Designing a nanobody against 7,8-dihydroneopterin aldolase

The target is 7,8-dihydroneopterin aldolase from Bacillota: MDKIKLQEMAFYGHHGIDSEENTLGQRFFIDVEMDLDLSGAGESDNIEDSVNYAEVFSLVQSIAEGTPCKLLERVAGKINEEILARYSKVEEVATTVHKPSVPIHGILKDVSVTLHKKR

The starting nanobody, numbered sequentially like the target: QVQLVESGGGLVQAGGSLRLSCAASESLSNFLEMGWFRQAPGPEREFVATIVWKKGIQYYRNSVKGRFTISRDNAKNTVYLQMNNMKPEDTAVYYCAAERKSEDGGGSLWDYWGQGTQVTVSS

This is the structural model for those sequences.
Amino acid sequence: MDKIKLQEMAFYGHHGIDSEENTLGQRFFIDVEMDLDLSGAGESDNIEDSVNYAEVFSLVQSIAEGTPCKLLERVAGKINEEILARYSKVEEVATTVHKPSVPIHGILKDVSVTLHKKR
Amino acid sequence: QVQLVESGGGLVQAGGSLRLSCAASESLSNFLEMGWFRQAPGPEREFVATIVWKKGIQYYRNSVKGRFTISRDNAKNTVYLQMNNMKPEDTAVYYCAAERKSEDGGGSLWDYWGQGTQVTVSS
């Protein structure tokens, strides 16, 4: 299956279950991978045969910077739901939400969750 | 031991402008992100603006968007907050903060904080 990928989209959000996360906020990075047939667009050079990734970026931004979620899974889930609802050409979507500044006692670089959704 | 020193606070009339500076004791390239927070009378600091080291991506709380601008001077290891069209609700102690990496531990989102500088907007 052909793919469109948006990688390392950076947003500042207030998602999380801790009050510090909700009050101060933190940096999130989001990756989105959409599976679809791009053969038509590859021949026609017509945006209507593809998916406009600038619009997808704006959609992801509205969720990531919108109403805070408690779980990274909820953020990823909302993005997957909206992408499939808006872009009928997309057969499958995978969204990864990264949280590099985790307020956990201990040493780690990053926490991320990836959710897949098929049509 | 990272030190952040804020300056430029003071009294300003509503509609006026003020520029805050935050001098870091080391290169700004050592931080993933720097930002400004503020605390009015009350228990919690609130987010104002951030700037990511990589690419200089900026982010603002909605109530200051279009009025405040965060910027940096890498040669001086300094981050700025230009505050225009100030309102009485902008009155607060303003803090500079920096995030290095979670591998430093500690269980806190923002690792380093300045001592704060008072900003008062008279009506």

All structures and binding effects here are model predictions, and experiments might show something different.

The starting design serves as the template for the first round. Its S102, in CDR3, hydrogen-bonds to the backbone of target L108, so what does S102G do? Predicted binding is about the same, and the template stays. Glycine only grazes target I107, but binder D104 gains a hydrogen bond to the backbone of target G106, which may offset the loss.

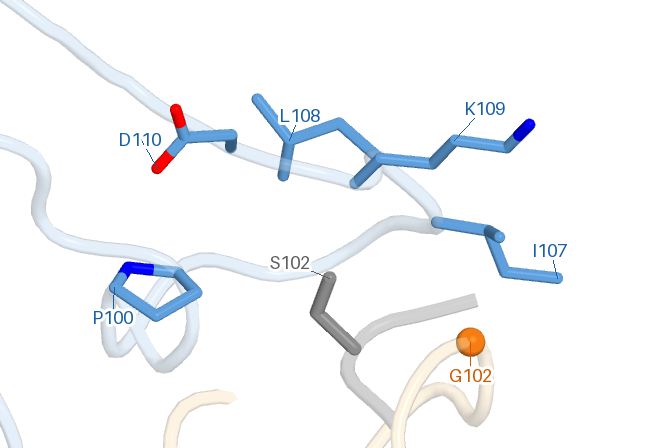
S102G near target I107, L108 and K109, with the old side chain in gray, the new one in orange and target residues in blue. Throughout, dashed lines are the polar contacts of just the one model drawn; the text goes by what most predictions agree on, which may be fewer bonds.

In CDR1, binder E33 lies against target R27 and forms a salt bridge with it. How does E33I fare? It is expected to be a much weaker binder. No reliable pose emerges, plausibly because isoleucine offers the arginine no counter-charge.

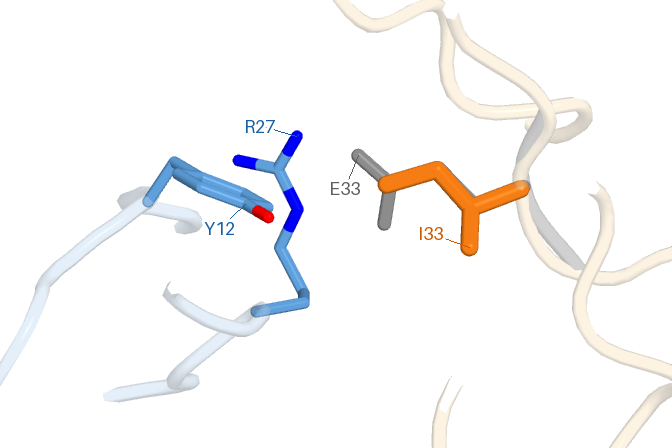
E33I, overlaid on the template's pose, with target Y12 and R27.

Binder T50, in CDR2, rests against target Y12 and hydrogen-bonds to target R27. What follows from T50R? The modelled interface deteriorates sharply, leaving no dependable pose. A long, positive side chain probably crowds the site and repels R27.

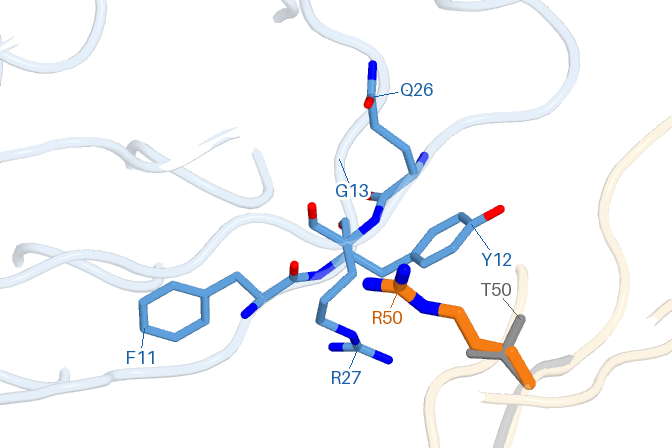
T50R, overlaid on the template's pose, with target Y12, Q26 and R27.

What if E33L puts leucine in place of the binder glutamate that pairs with target R27? This is computed to be strongly unfavorable, and the binder's placement becomes uncertain. Leucine branches differently from isoleucine but is just as unable to form a salt bridge.

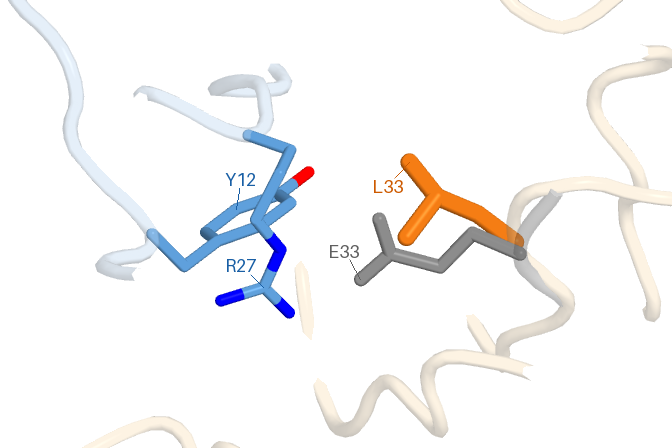
E33L, overlaid on the template's pose, with target Y12 and R27.

T50F brings an aromatic ring to where the binder's threonine meets target Y12 and R27. What is the effect? It is predicted to weaken binding, and the model settles on no trustworthy arrangement. Phenylalanine could in principle stack with tyrosine, but it gives up the hydroxyl and may be too bulky.

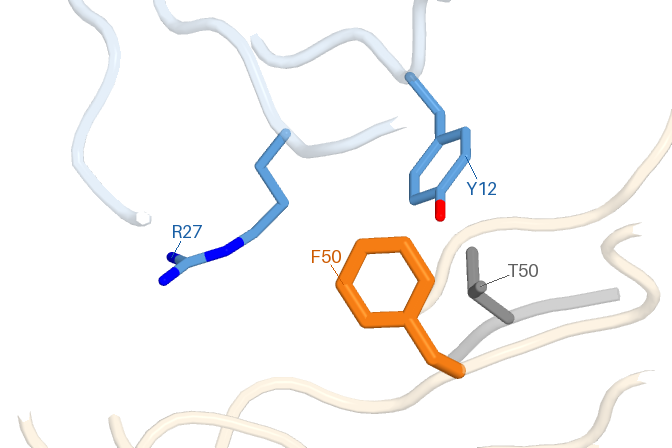
T50F beside target Y12 and R27.

How does the binder respond when E33P replaces its salt-bridge partner for target R27 with proline? The modelled interface deteriorates badly, with no credible pose. Proline removes the charge and may also constrain the CDR1 backbone.

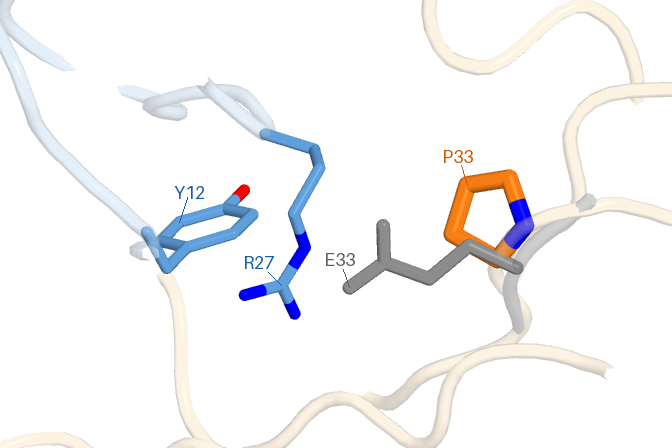
E33P, overlaid on the template's pose, with target Y12 and R27.

Binder E103, in CDR3, only brushes target I107. Does E103G make a difference? Predicted binding hardly changes, and the substitution is not kept. Glycine lightly contacts target I107 and L108, while the hydrogen bond from binder T50 to target R27 drops out. The glutamate side chain seems to contribute little.

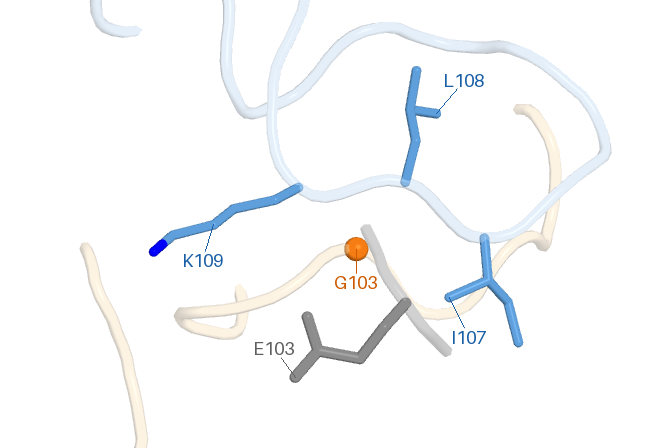
E103G near target I107, L108 and K109.

And what of E103Y, which puts a large ring at that same slight contact with target I107? It is computed to be roughly neutral, so the template is unchanged. Tyrosine merely skims target I107 and L108, apparently finding no pocket to fill.

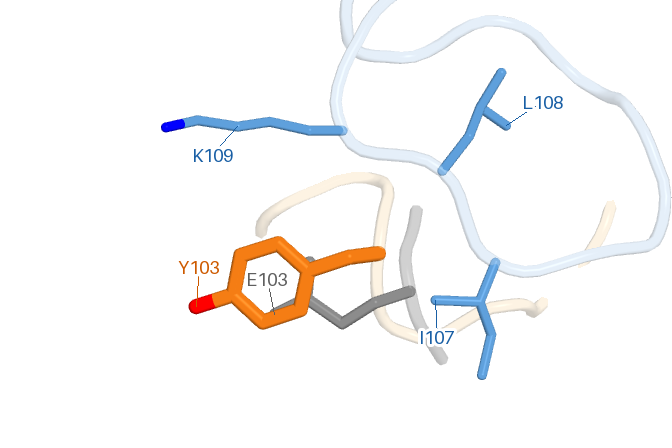
E103Y near target I107, L108 and K109.

E33N swaps the binder's acid facing target R27 for a shorter, polar amide. Where does that leave the design? It is expected to be a far weaker binder, again without a reliable pose. Isoleucine, leucine, proline and asparagine all lack a negative charge, which suggests that the salt bridge is what matters here.

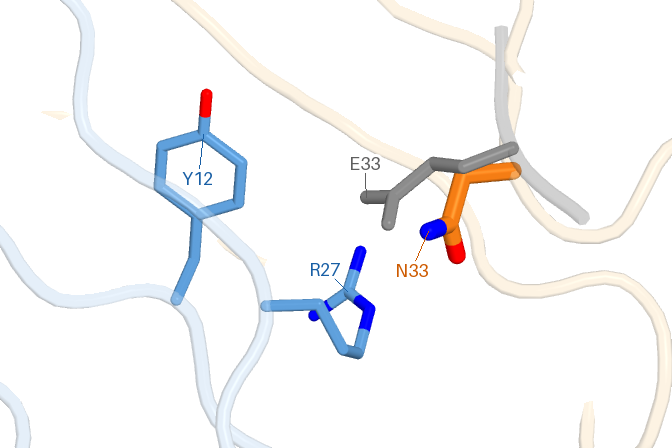
E33N, overlaid on the template's pose, with target Y12 and R27.

What happens when T50E replaces the binder threonine touching target Y12 and R27 with an acid? The substitution is predicted to weaken binding, and the pose is uncertain. Glutamate might complement R27, but it is longer than threonine and could repel binder E33. With positive, aromatic and negative replacements all faring worse, limited room is a likely common cause.

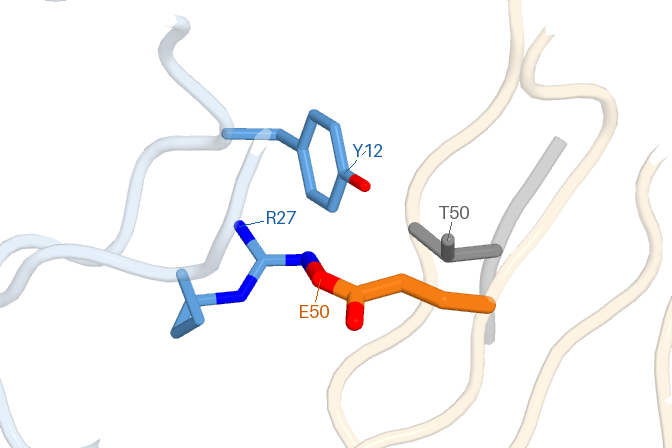
T50E beside target Y12 and R27.

Binder L109, in CDR3, nestles among target E20, E21, Q26, S101 and P103, and its backbone hydrogen-bonds to E20. With two acids nearby, how does L109K do? It is computed to be unfavorable and yields no convincing pose. Leucine's snug, nonpolar fit appears to be worth more than a complementary charge.

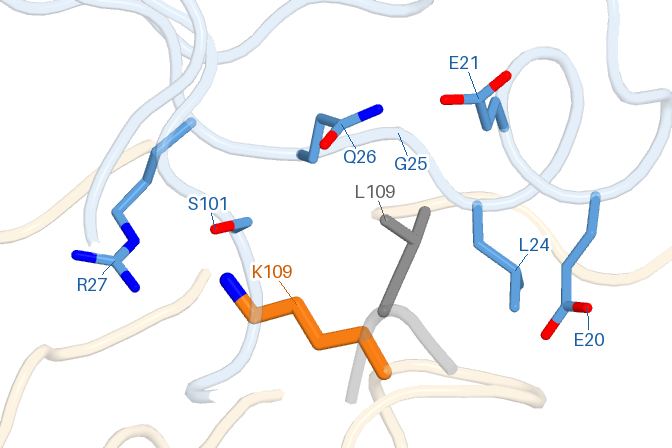
L109K with target E20, E21, Q26 and S101.

Binder W110, next along the loop, presses against target Y12 and L24. What comes of W110M? The design is expected to be a much weaker binder, and the model cannot place it with confidence. Methionine is hydrophobic too, but probably cannot stand in for the broad, rigid ring.

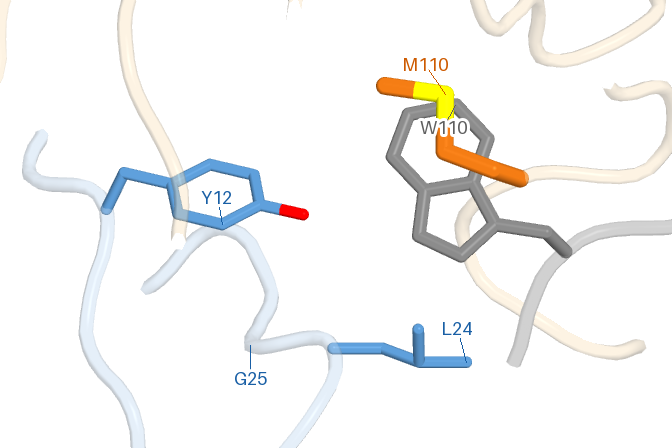
W110M with target Y12, L24 and G25.

In CDR2, binder Y59 contacts target Y12 and E65 and hydrogen-bonds to the backbone of Y12. What does trimming it with Y59A do? The modelled interface improves, and this design becomes the template. Alanine still touches Y12, while binder F47 gains contact with target H14 and binder K101 with target K109. Removing the ring may let the nanobody settle more comfortably, despite the lost hydrogen bond.

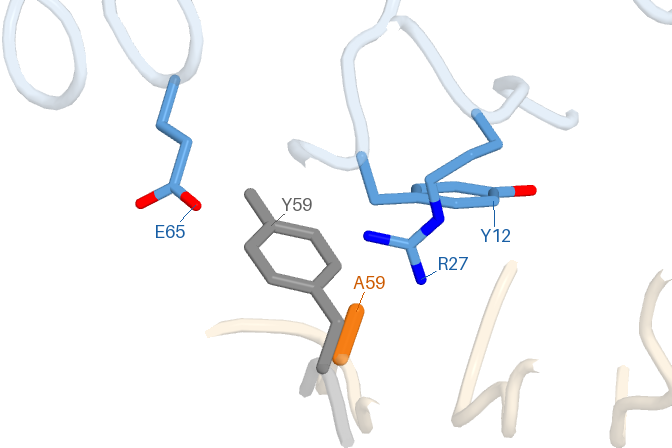
Y59A with target Y12, R27 and E65.

On this template, binder E103 still makes only glancing contact with target I107. Does shortening it with E103D matter? Predicted binding stays level, and the substitution is set aside. Aspartate likewise just grazes I107. Binder E44 and D104 pick up contacts with target T23 and G106 respectively, while binder F47 leaves target H14, with no clear net effect.

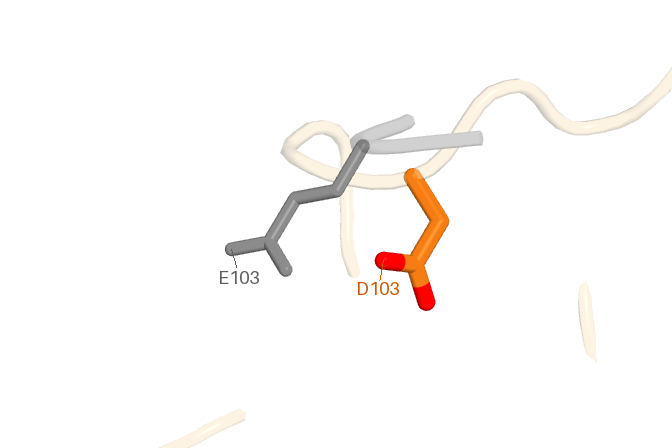
A close-up of E103D, with no target residue near enough to be drawn.

Binder S102 now makes just a faint contact with target I107. What does S102R bring? It is predicted to strengthen binding and joins Y59A in the template. Arginine hydrogen-bonds to the backbones of target S101 and V102 and lies against target S101 and L108. Binder E103 adds a backbone-to-backbone hydrogen bond with L108 and binder E44 meets target T23, although the contacts with target H14 and K109 gained with Y59A disappear. Arginine's reach and multiple hydrogen-bond donors probably secure this target loop in a way that serine and glycine cannot.

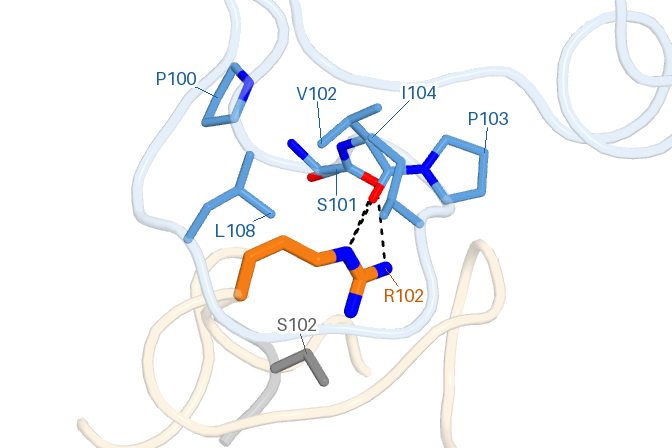
S102R with target S101, V102, P103 and L108.

Binder V52, in CDR2, leans against target R27. How does V52E turn out? It is computed to be favorable and is carried into the template. The glutamate only lightly touches target R27 and F29, while the backbone of binder I57 gains a hydrogen bond to R27. Extra negative charge near the arginine may help, but no new salt bridge to it appears, so the contacts explain the gain only in part.

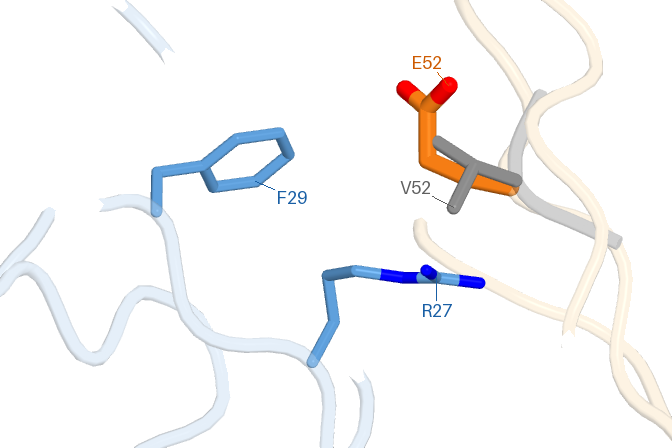
V52E beside target R27 and F29.

In the updated template, binder L109 keeps its backbone hydrogen bond to target E20 and sits among target E20, E21, Q26 and S101. What does L109K do in this setting? It is predicted to weaken binding greatly. Lysine touches and hydrogen-bonds to Q26 but loses leucine's other contacts. Binder R102 also loses its hydrogen bonds to target S101 and V102, and binder E99 parts from S101, suggesting that leucine helps position the rest of CDR3.

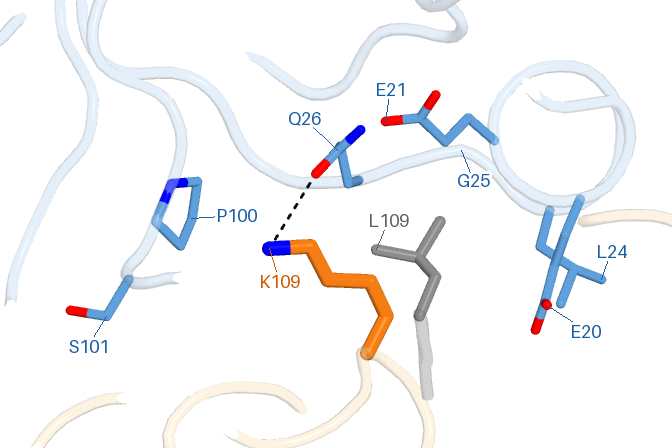
L109K with target E20, E21, Q26 and S101.

Binder W110 still covers target Y12 and L24, and now also hydrogen-bonds to Y12 and the backbone of target G25. What is the result of W110P? The modelled interface deteriorates severely. Proline scarcely reaches L24, and binder E99 and R102 both lose contact with target S101. As with methionine, the missing indole ring is the likely cause, and proline may also distort the loop.

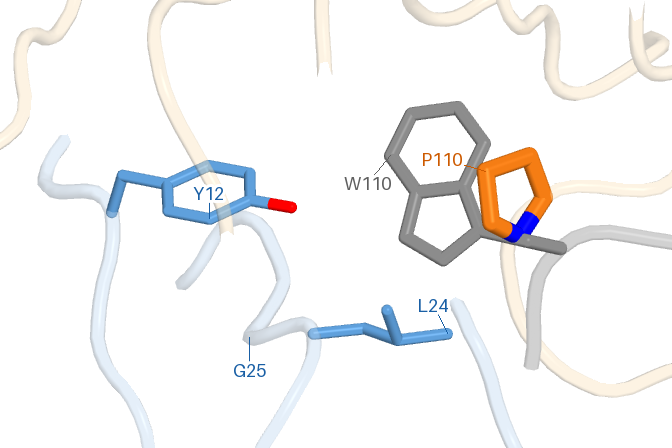
W110P with target Y12, L24 and G25.

The best design overall carries V52E/Y59A/S102R. It has a confidently modelled interface and is expected to be a much stronger binder than the starting nanobody.

Its sequence is: QVQLVESGGGLVQAGGSLRLSCAASESLSNFLEMGWFRQAPGPEREFVATIEWKKGIQAYRNSVKGRFTISRDNAKNTVYLQMNNMKPEDTAVYYCAAERKREDGGGSLWDYWGQGTQVTVSS

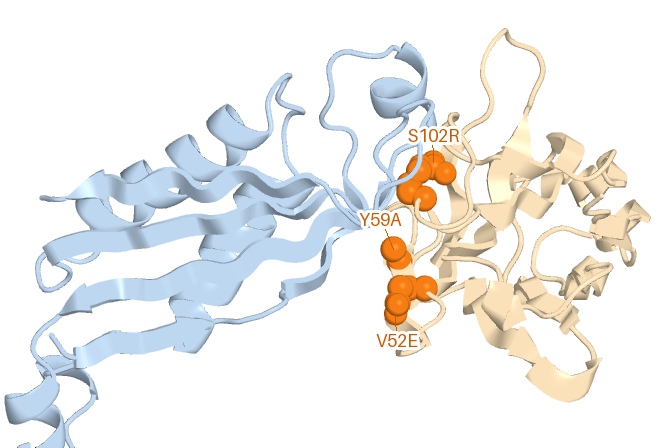
The final complex, with the target in pale blue, the binder in pale orange and the side chains that differ from the start as orange spheres.

The predictions favor a binder that meets target R27 with a negative charge, supplied by E33, and a compact hydrogen-bonding side chain, supplied by T50. They favor a broad aromatic, W110, across target Y12 and L24, with framework residues F37, F47 and W113 adding to that patch. Binder L109 provides the nonpolar fit among target E20, E21, Q26 and S101.

Around this core, the predictions prefer a small side chain at binder position 59, glutamate at 52, and arginine at 102 to reach the backbone of target S101 and V102. Binder position 103 accepts varied side chains, consistent with its final hydrogen bond coming from the backbone. The changes they disfavor are removing the charge at binder position 33, enlarging 50, putting lysine at 109 and giving up the ring at 110.